Q: The target is an addiction module toxin of the RelE/StbE family, from Pseudomonadota: MELVWTPRARRAREEAIDYIAQDNPVAALGQLDEIERQTDMLIQHPEMGRPGRVEGTRELVISRTPFIVVYRLRPRARRIELIRFLHGAQQWPKT

The starting nanobody, numbered sequentially along its chain, is: QVQLQESGGGLVQPGGSLRLSCAASGTIFRSLFMGWYRQAPGKERELVASIYKTGTTIYAESVEGRFTISRDNVKNTLYLQMNSLKPEDTAMYYCRDYSPFSWGQGTQVTVSS

A: All structures and binding effects here are computed predictions, not measurements.

Q: What does R30K/F33D do in the binder's CDR1? Arg30 has no steady contact, while Phe33 rests against the target's Ala21, Pro25, Ala28, Leu29 and Leu32.

A: The modelled interaction gets much weaker, so the starting design remains the baseline. Lys30 finds no steady partner, and Asp33 sits near the target's Asp18. Trading a nonpolar ring for a repelled charge probably hurts.

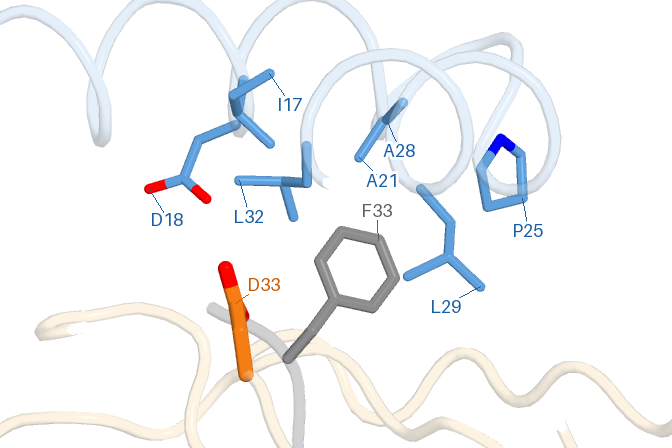
F33D is shown near target Asp18, Ala21 and Leu29, with the old side chain gray, the new one orange and target residues blue. Dashes in these pictures mark polar contacts in a single prediction; the description keeps to bonds found in a majority of the models.

Q: F33G/R96P removes the same ring, along with CDR3's Arg96, which forms salt bridges with target Asp33 and Glu36. What happens?

A: The modelled interaction weakens sharply, and the baseline stands. No reliable pose emerges. Lost contacts could be responsible, as could the backbone effects of flexible glycine and rigid proline.

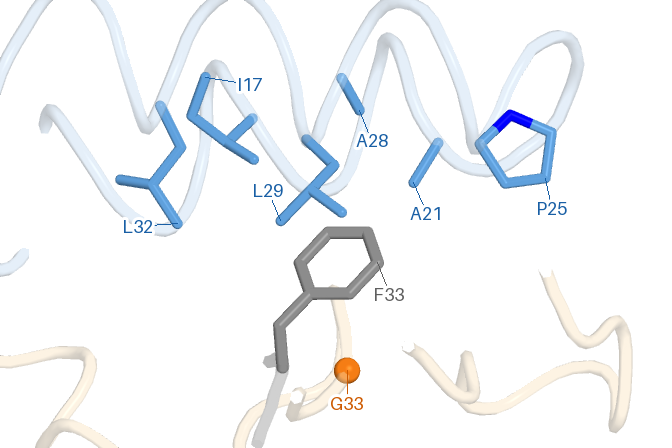
F33G is shown with target Ala21, Pro25, Ala28 and Leu29.

Q: And L32F/F33A? Binder Leu32, next to Phe33 in CDR1, lies against target Glu14, Ile17 and Asp18.

A: The modelled interaction gets stronger, and this variant becomes the baseline. Phe32 keeps those contacts and adds target Leu32. Ala33 only grazes target Leu29, which binder Tyr52 now contacts. A ring may fit better at 32 than at 33, though the two mutations cannot be judged separately.

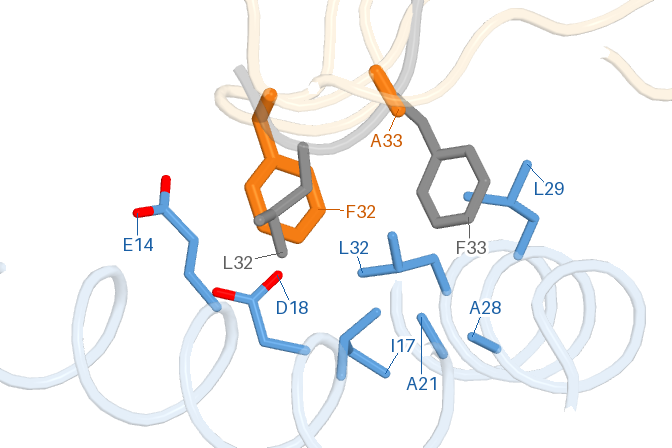
L32F/F33A is shown with target Glu14, Ile17, Asp18, Leu29 and Leu32.

Q: In CDR2, Lys53 forms a salt bridge with target Asp18; in CDR3, Ser99 hydrogen-bonds to target Arg13 and Glu14. How does K53R/S99I fare?

A: The modelled interaction is far weaker, so neither mutation is kept. The pose is too uncertain to assign contacts. Arginine preserves the charge, but isoleucine has no hydroxyl, a plausible cost beside charged residues.

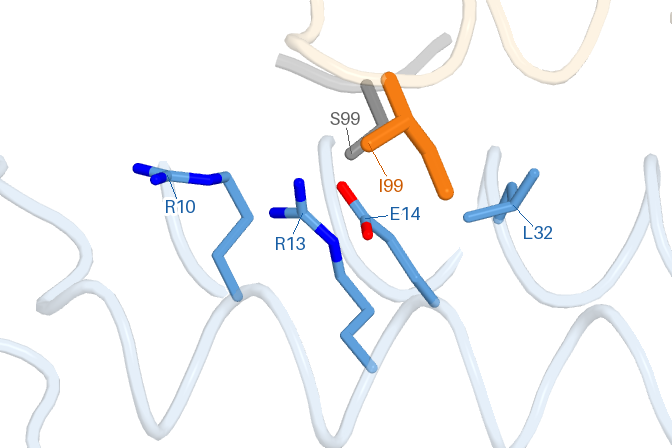
S99I is shown with target Arg10, Arg13 and Glu14.

Q: What about Y52F/P100D? CDR2's Tyr52 hydrogen-bonds to target Asp18 and contacts Ala21 and Leu29, while CDR3's Pro100 just brushes target Arg10 and Arg13.

A: This strengthens the modelled interaction, and both mutations enter the baseline. Phe52 covers target Ala21, Pro25, Ala28 and Leu29, and framework Leu47 also reaches Leu29. Asp100 hardly meets target Arg13. Better nonpolar packing may outweigh the polar links lost to target Asp18 and Asp33.

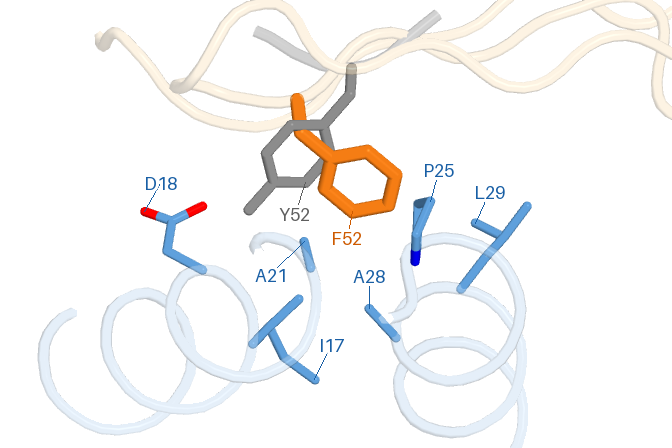
Y52F is shown with target Asp18, Ala21, Pro25, Ala28 and Leu29.

Q: F32L/S50A replaces the CDR1 ring lying on target Glu14, Ile17, Asp18 and Leu32, plus a CDR2 serine that skims target Leu29. What is the result?

A: The modelled interaction becomes much weaker, and the baseline holds. Binder Leu32 retains only target Ile17 and Asp18, while Ala50 still skims Leu29. Leucine may fill the ring's space poorly, although losing the serine could also matter.

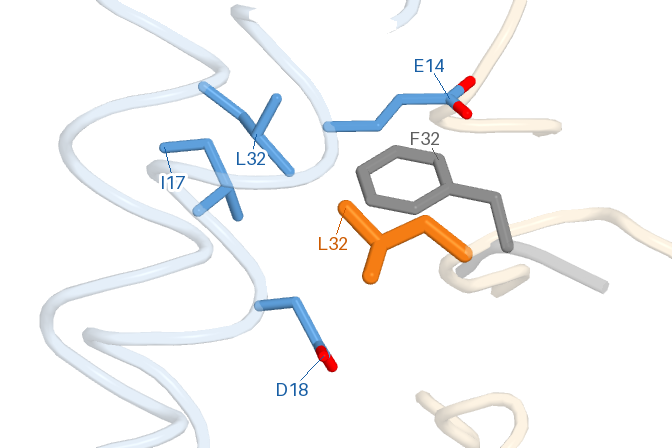
F32L is shown with target Glu14, Ile17, Asp18 and Leu32.

Q: How about F32L/F52H, which changes that ring and the CDR2 ring over target Ala21, Pro25, Ala28 and Leu29?

A: A large weakening of the modelled interaction leaves the baseline in place. The pose shifts, and binder Leu32 contacts only target Glu14. His52 hydrogen-bonds to target Asp18 and leans on Gln22. These polar contacts apparently cannot replace the nonpolar ones.

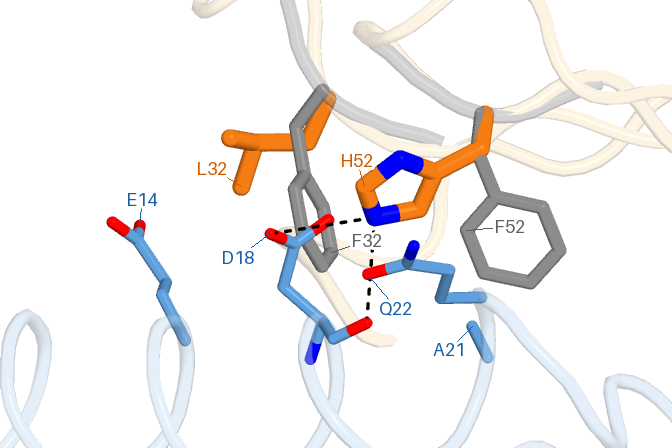
F52H and F32L are shown with target Glu14, Asp18, Ala21 and Gln22, with the old binder laid onto the new pose.

Q: CDR2's Thr56 touches target Pro25, and CDR3's Arg96 pairs with target Glu36. What comes of T56A/R96K?

A: The modelled interaction grows stronger, making this the baseline. Ala56 still touches Pro25, and Lys96 keeps the salt bridge to Glu36. The contacts do not explain the gain.

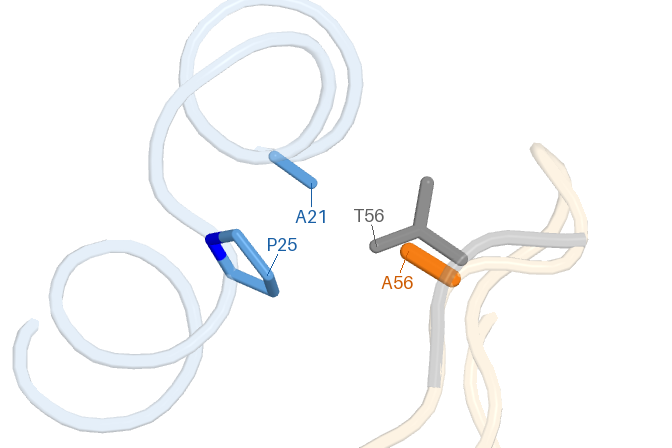
T56A is shown with target Ala21 and Pro25.

Q: F32Y/Y98K adds a hydroxyl to the CDR1 ring and replaces CDR3's Tyr98, which contacts target Leu29 and Leu32 and makes a backbone hydrogen bond with Arg13. How does it compare?

A: The modelled interaction gets weaker, so both mutations are dropped. Tyr32 loses target Ile17 and Leu32. Lys98 keeps the leucine contacts and forms a salt bridge with target Asp33, but loses the Arg13 bond. More polar side chains may suit this largely nonpolar stretch less well.

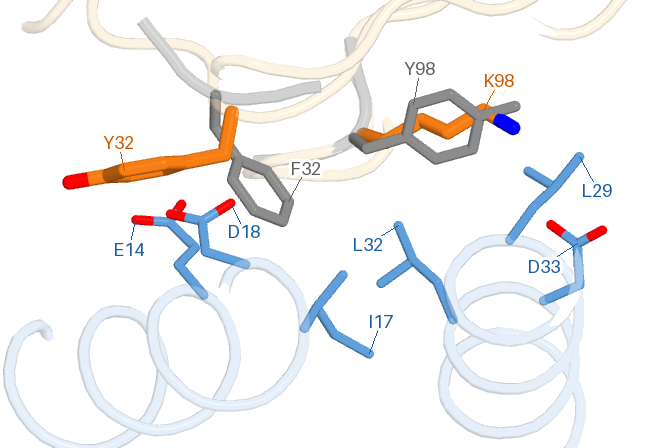
F32Y/Y98K is shown with target Ile17, Leu29, Leu32 and Asp33.

Q: And F32M/F101H? Besides Phe32, it changes CDR3's Phe101, which nestles against target Trp5, Arg13, Leu32 and Glu36.

A: Here the modelled interaction is much weaker, and the baseline is unchanged. Met32 swaps target Asp18 for Arg13, while His101 retains only Glu36. The smaller, polar ring probably leaves the surface around target Trp5 and Leu32 poorly covered.

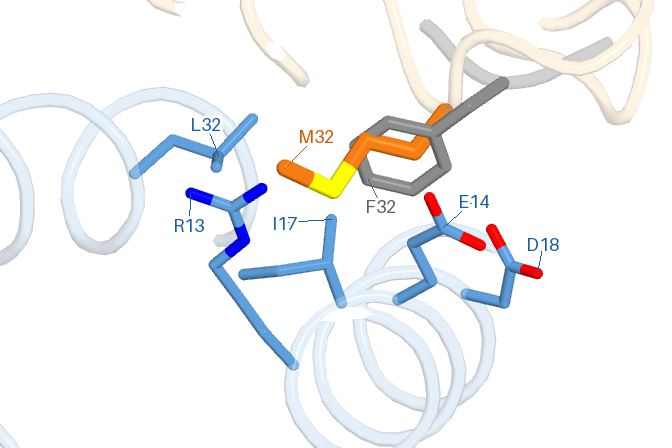
F32M is shown with target Arg13, Glu14, Ile17, Asp18 and Leu32.

Q: What does T54D/A56V do in CDR2, where Thr54 grazes target Gln22 and Ala56 touches target Pro25?

A: The modelled interaction stays about the same, and the baseline is retained. Asp54 and Val56 make the same contacts as their predecessors, suggesting that this edge of the interface tolerates modest changes.

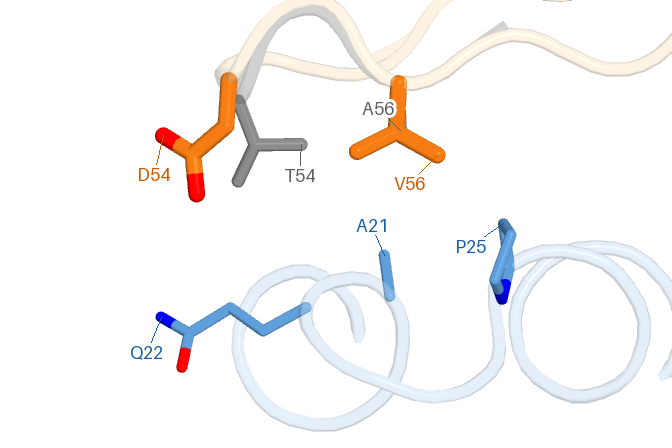
A56V and T54D are shown with target Ala21, Gln22 and Pro25.

Q: F32L/S99N alters the CDR1 ring and CDR3's Ser99, which has a backbone hydrogen bond with target Arg13 and another hydrogen bond to Glu14. What follows?

A: The modelled interaction weakens, and the variant is set aside. Binder Leu32 touches the same residues as the ring, and Asn99 keeps both bonds, so these contacts give no clear reason. Binder Lys53 trades packing for a salt bridge with target Asp18, which does not rescue the variant.

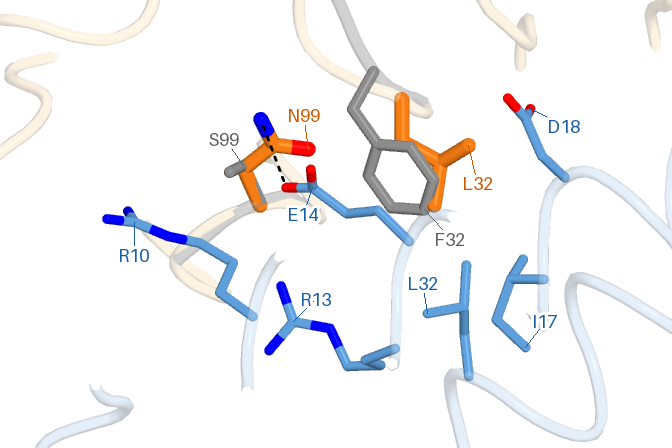
F32L/S99N is shown with target Arg13, Glu14, Ile17, Asp18 and Leu32.

Q: CDR1's Ala33 scarcely reaches target Leu32, and CDR2's Ile58 lies on target Pro25, Val26 and Leu29. How does A33Y/I58V turn out?

A: It makes the modelled interaction far weaker, so the baseline stays. Val58 keeps all its partners. Tyr33 contacts target Ile17 and hydrogen-bonds to Asp18, but binder Phe32 loses target Glu14 and Ile17. The neighbouring rings may compete for space.

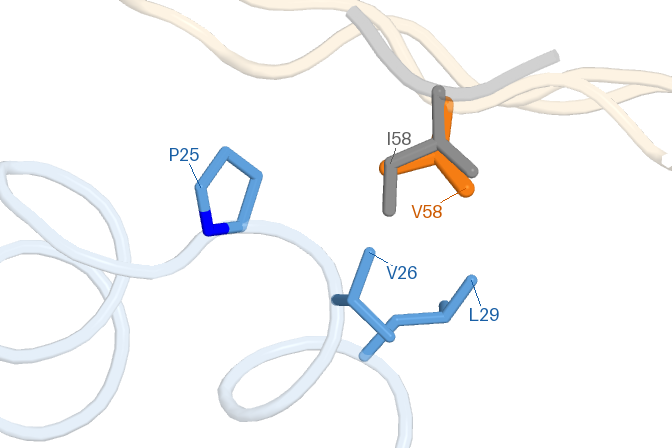
I58V is shown with target Pro25, Val26 and Leu29.

Q: What about S50K/A56G in CDR2? Ser50 only brushes target Leu29, and Ala56 meets target Pro25.

A: The modelled interaction loses a great deal of strength, and neither mutation carries forward. Lys50 contacts target Leu29 and pairs with Asp33, while binder Tyr98 loses Leu29 and Gly56 has no steady contact. The long lysine may crowd existing packing, and glycine has no side chain to offer target Pro25.

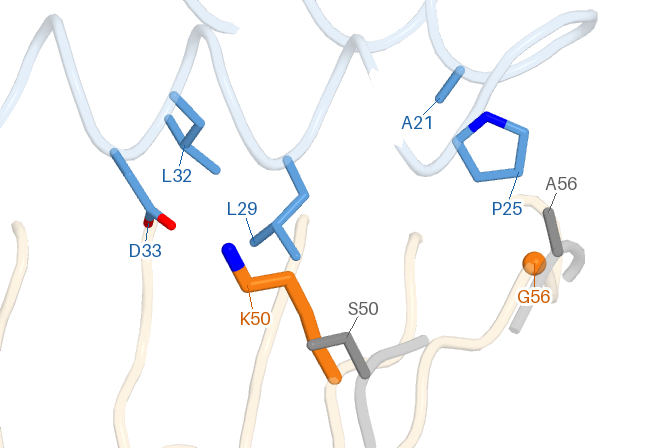
S50K/A56G is shown with target Pro25, Leu29 and Asp33.

Q: S99D/F101Y changes the CDR3 serine bonded to target Arg13 and Glu14, and the ring beside target Trp5, Arg13, Leu32 and Glu36. What is the effect?

A: The modelled interaction gets weaker, leaving the baseline as it is. Asp99 gains a salt bridge with target Arg10 but now faces Glu14 with a like charge. Tyr101 hydrogen-bonds to the backbone of target Leu32 and loses Arg13. Repulsion and altered packing may cancel the new bonds.

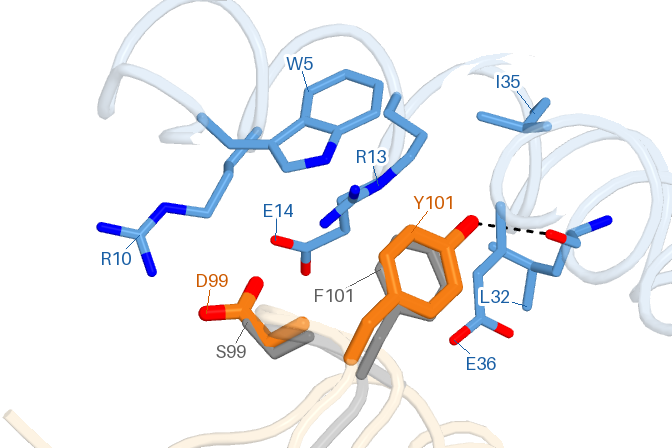
F101Y and S99D are shown with target Trp5, Arg10, Arg13, Glu14 and Leu32.

Q: And Y98D/F101M, which replaces both CDR3 rings that contact target Leu32?

A: The modelled interaction is greatly weakened, and the baseline remains. Met101 keeps the old ring's partners. Asp98 still touches target Leu29 and Leu32, but loses the Arg13 bond and sits near Asp33. A negative charge between leucines and another acid is a likely penalty.

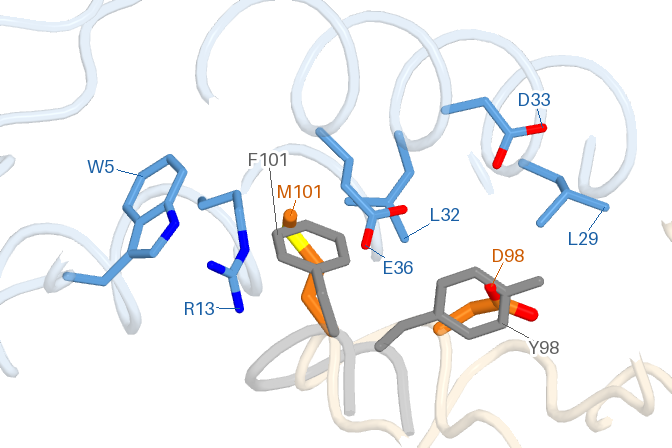
F101M and Y98D are shown with target Trp5, Arg13, Leu29, Leu32 and Asp33.

Q: CDR1's Arg30 now touches target Arg10 and lies near Arg11, both of like charge. What happens with R30N/F32L, which also replaces the ring on target Glu14, Ile17, Asp18 and Leu32?

A: The modelled interaction ends up weaker, so the baseline is kept. Asn30 has no steady contact, and binder Leu32 keeps the ring's partners. Any relief from repulsion may be outweighed by lost packing at 30 or a looser fit at 32.

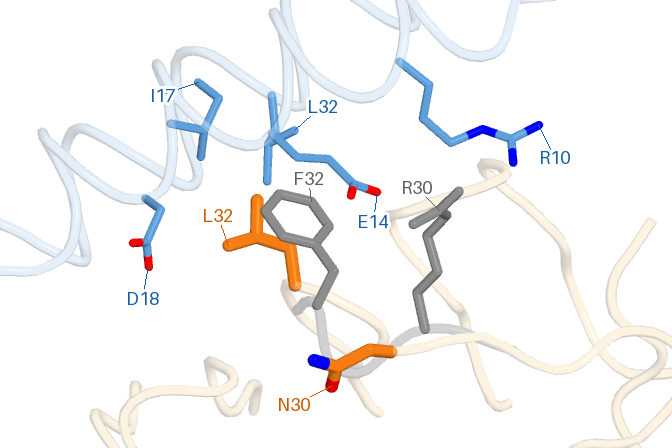
F32L and R30N are shown with target Arg10, Glu14, Ile17, Asp18 and Leu32.

Q: Which design is best overall?

A: The one carrying L32F/F33A/Y52F/T56A/R96K/P100D. Its modelled interaction is far stronger than the starting design's, and its interface is predicted with confidence. Its sequence is: QVQLQESGGGLVQPGGSLRLSCAASGTIFRSFAMGWYRQAPGKERELVASIFKTGATIYAESVEGRFTISRDNVKNTLYLQMNSLKPEDTAMYYCKDYSDFSWGQGTQVTVSS

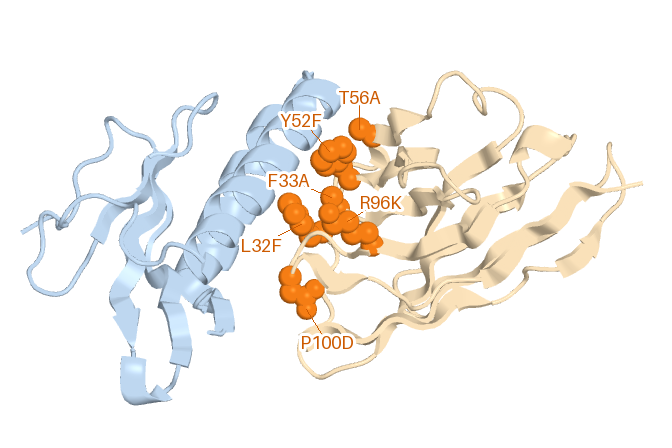
The whole final complex is shown with the target pale blue, the binder pale orange and side chains that differ from the start as orange spheres.

Q: What does this target want from a binder?

A: The predictions favor aromatic cover of its mostly helical face: binder Phe32 over target Ile17 and Leu32, Phe52 over Ala21, Pro25, Ala28 and Leu29, Tyr98 over both leucines, and Phe101 beside Trp5. Every variant replacing Phe32 has a weaker modelled interaction, although all mutations come in pairs, so individual contributions remain inferences.

Around those rings, the predictions favor small residues at binder positions 33 and 50, nonpolar Leu47 and Ile58 against target Leu29, and alanine or valine at 56. Lys96 supplies a positive partner for target Glu36, and Ser99 a small, neutral hydrogen-bonding partner for Glu14.

They disfavor acids near target Glu14, Asp18 or Asp33, a bulky neighbour crowding binder Phe32, and salt bridges or hydrogen bonds gained at the expense of nonpolar packing.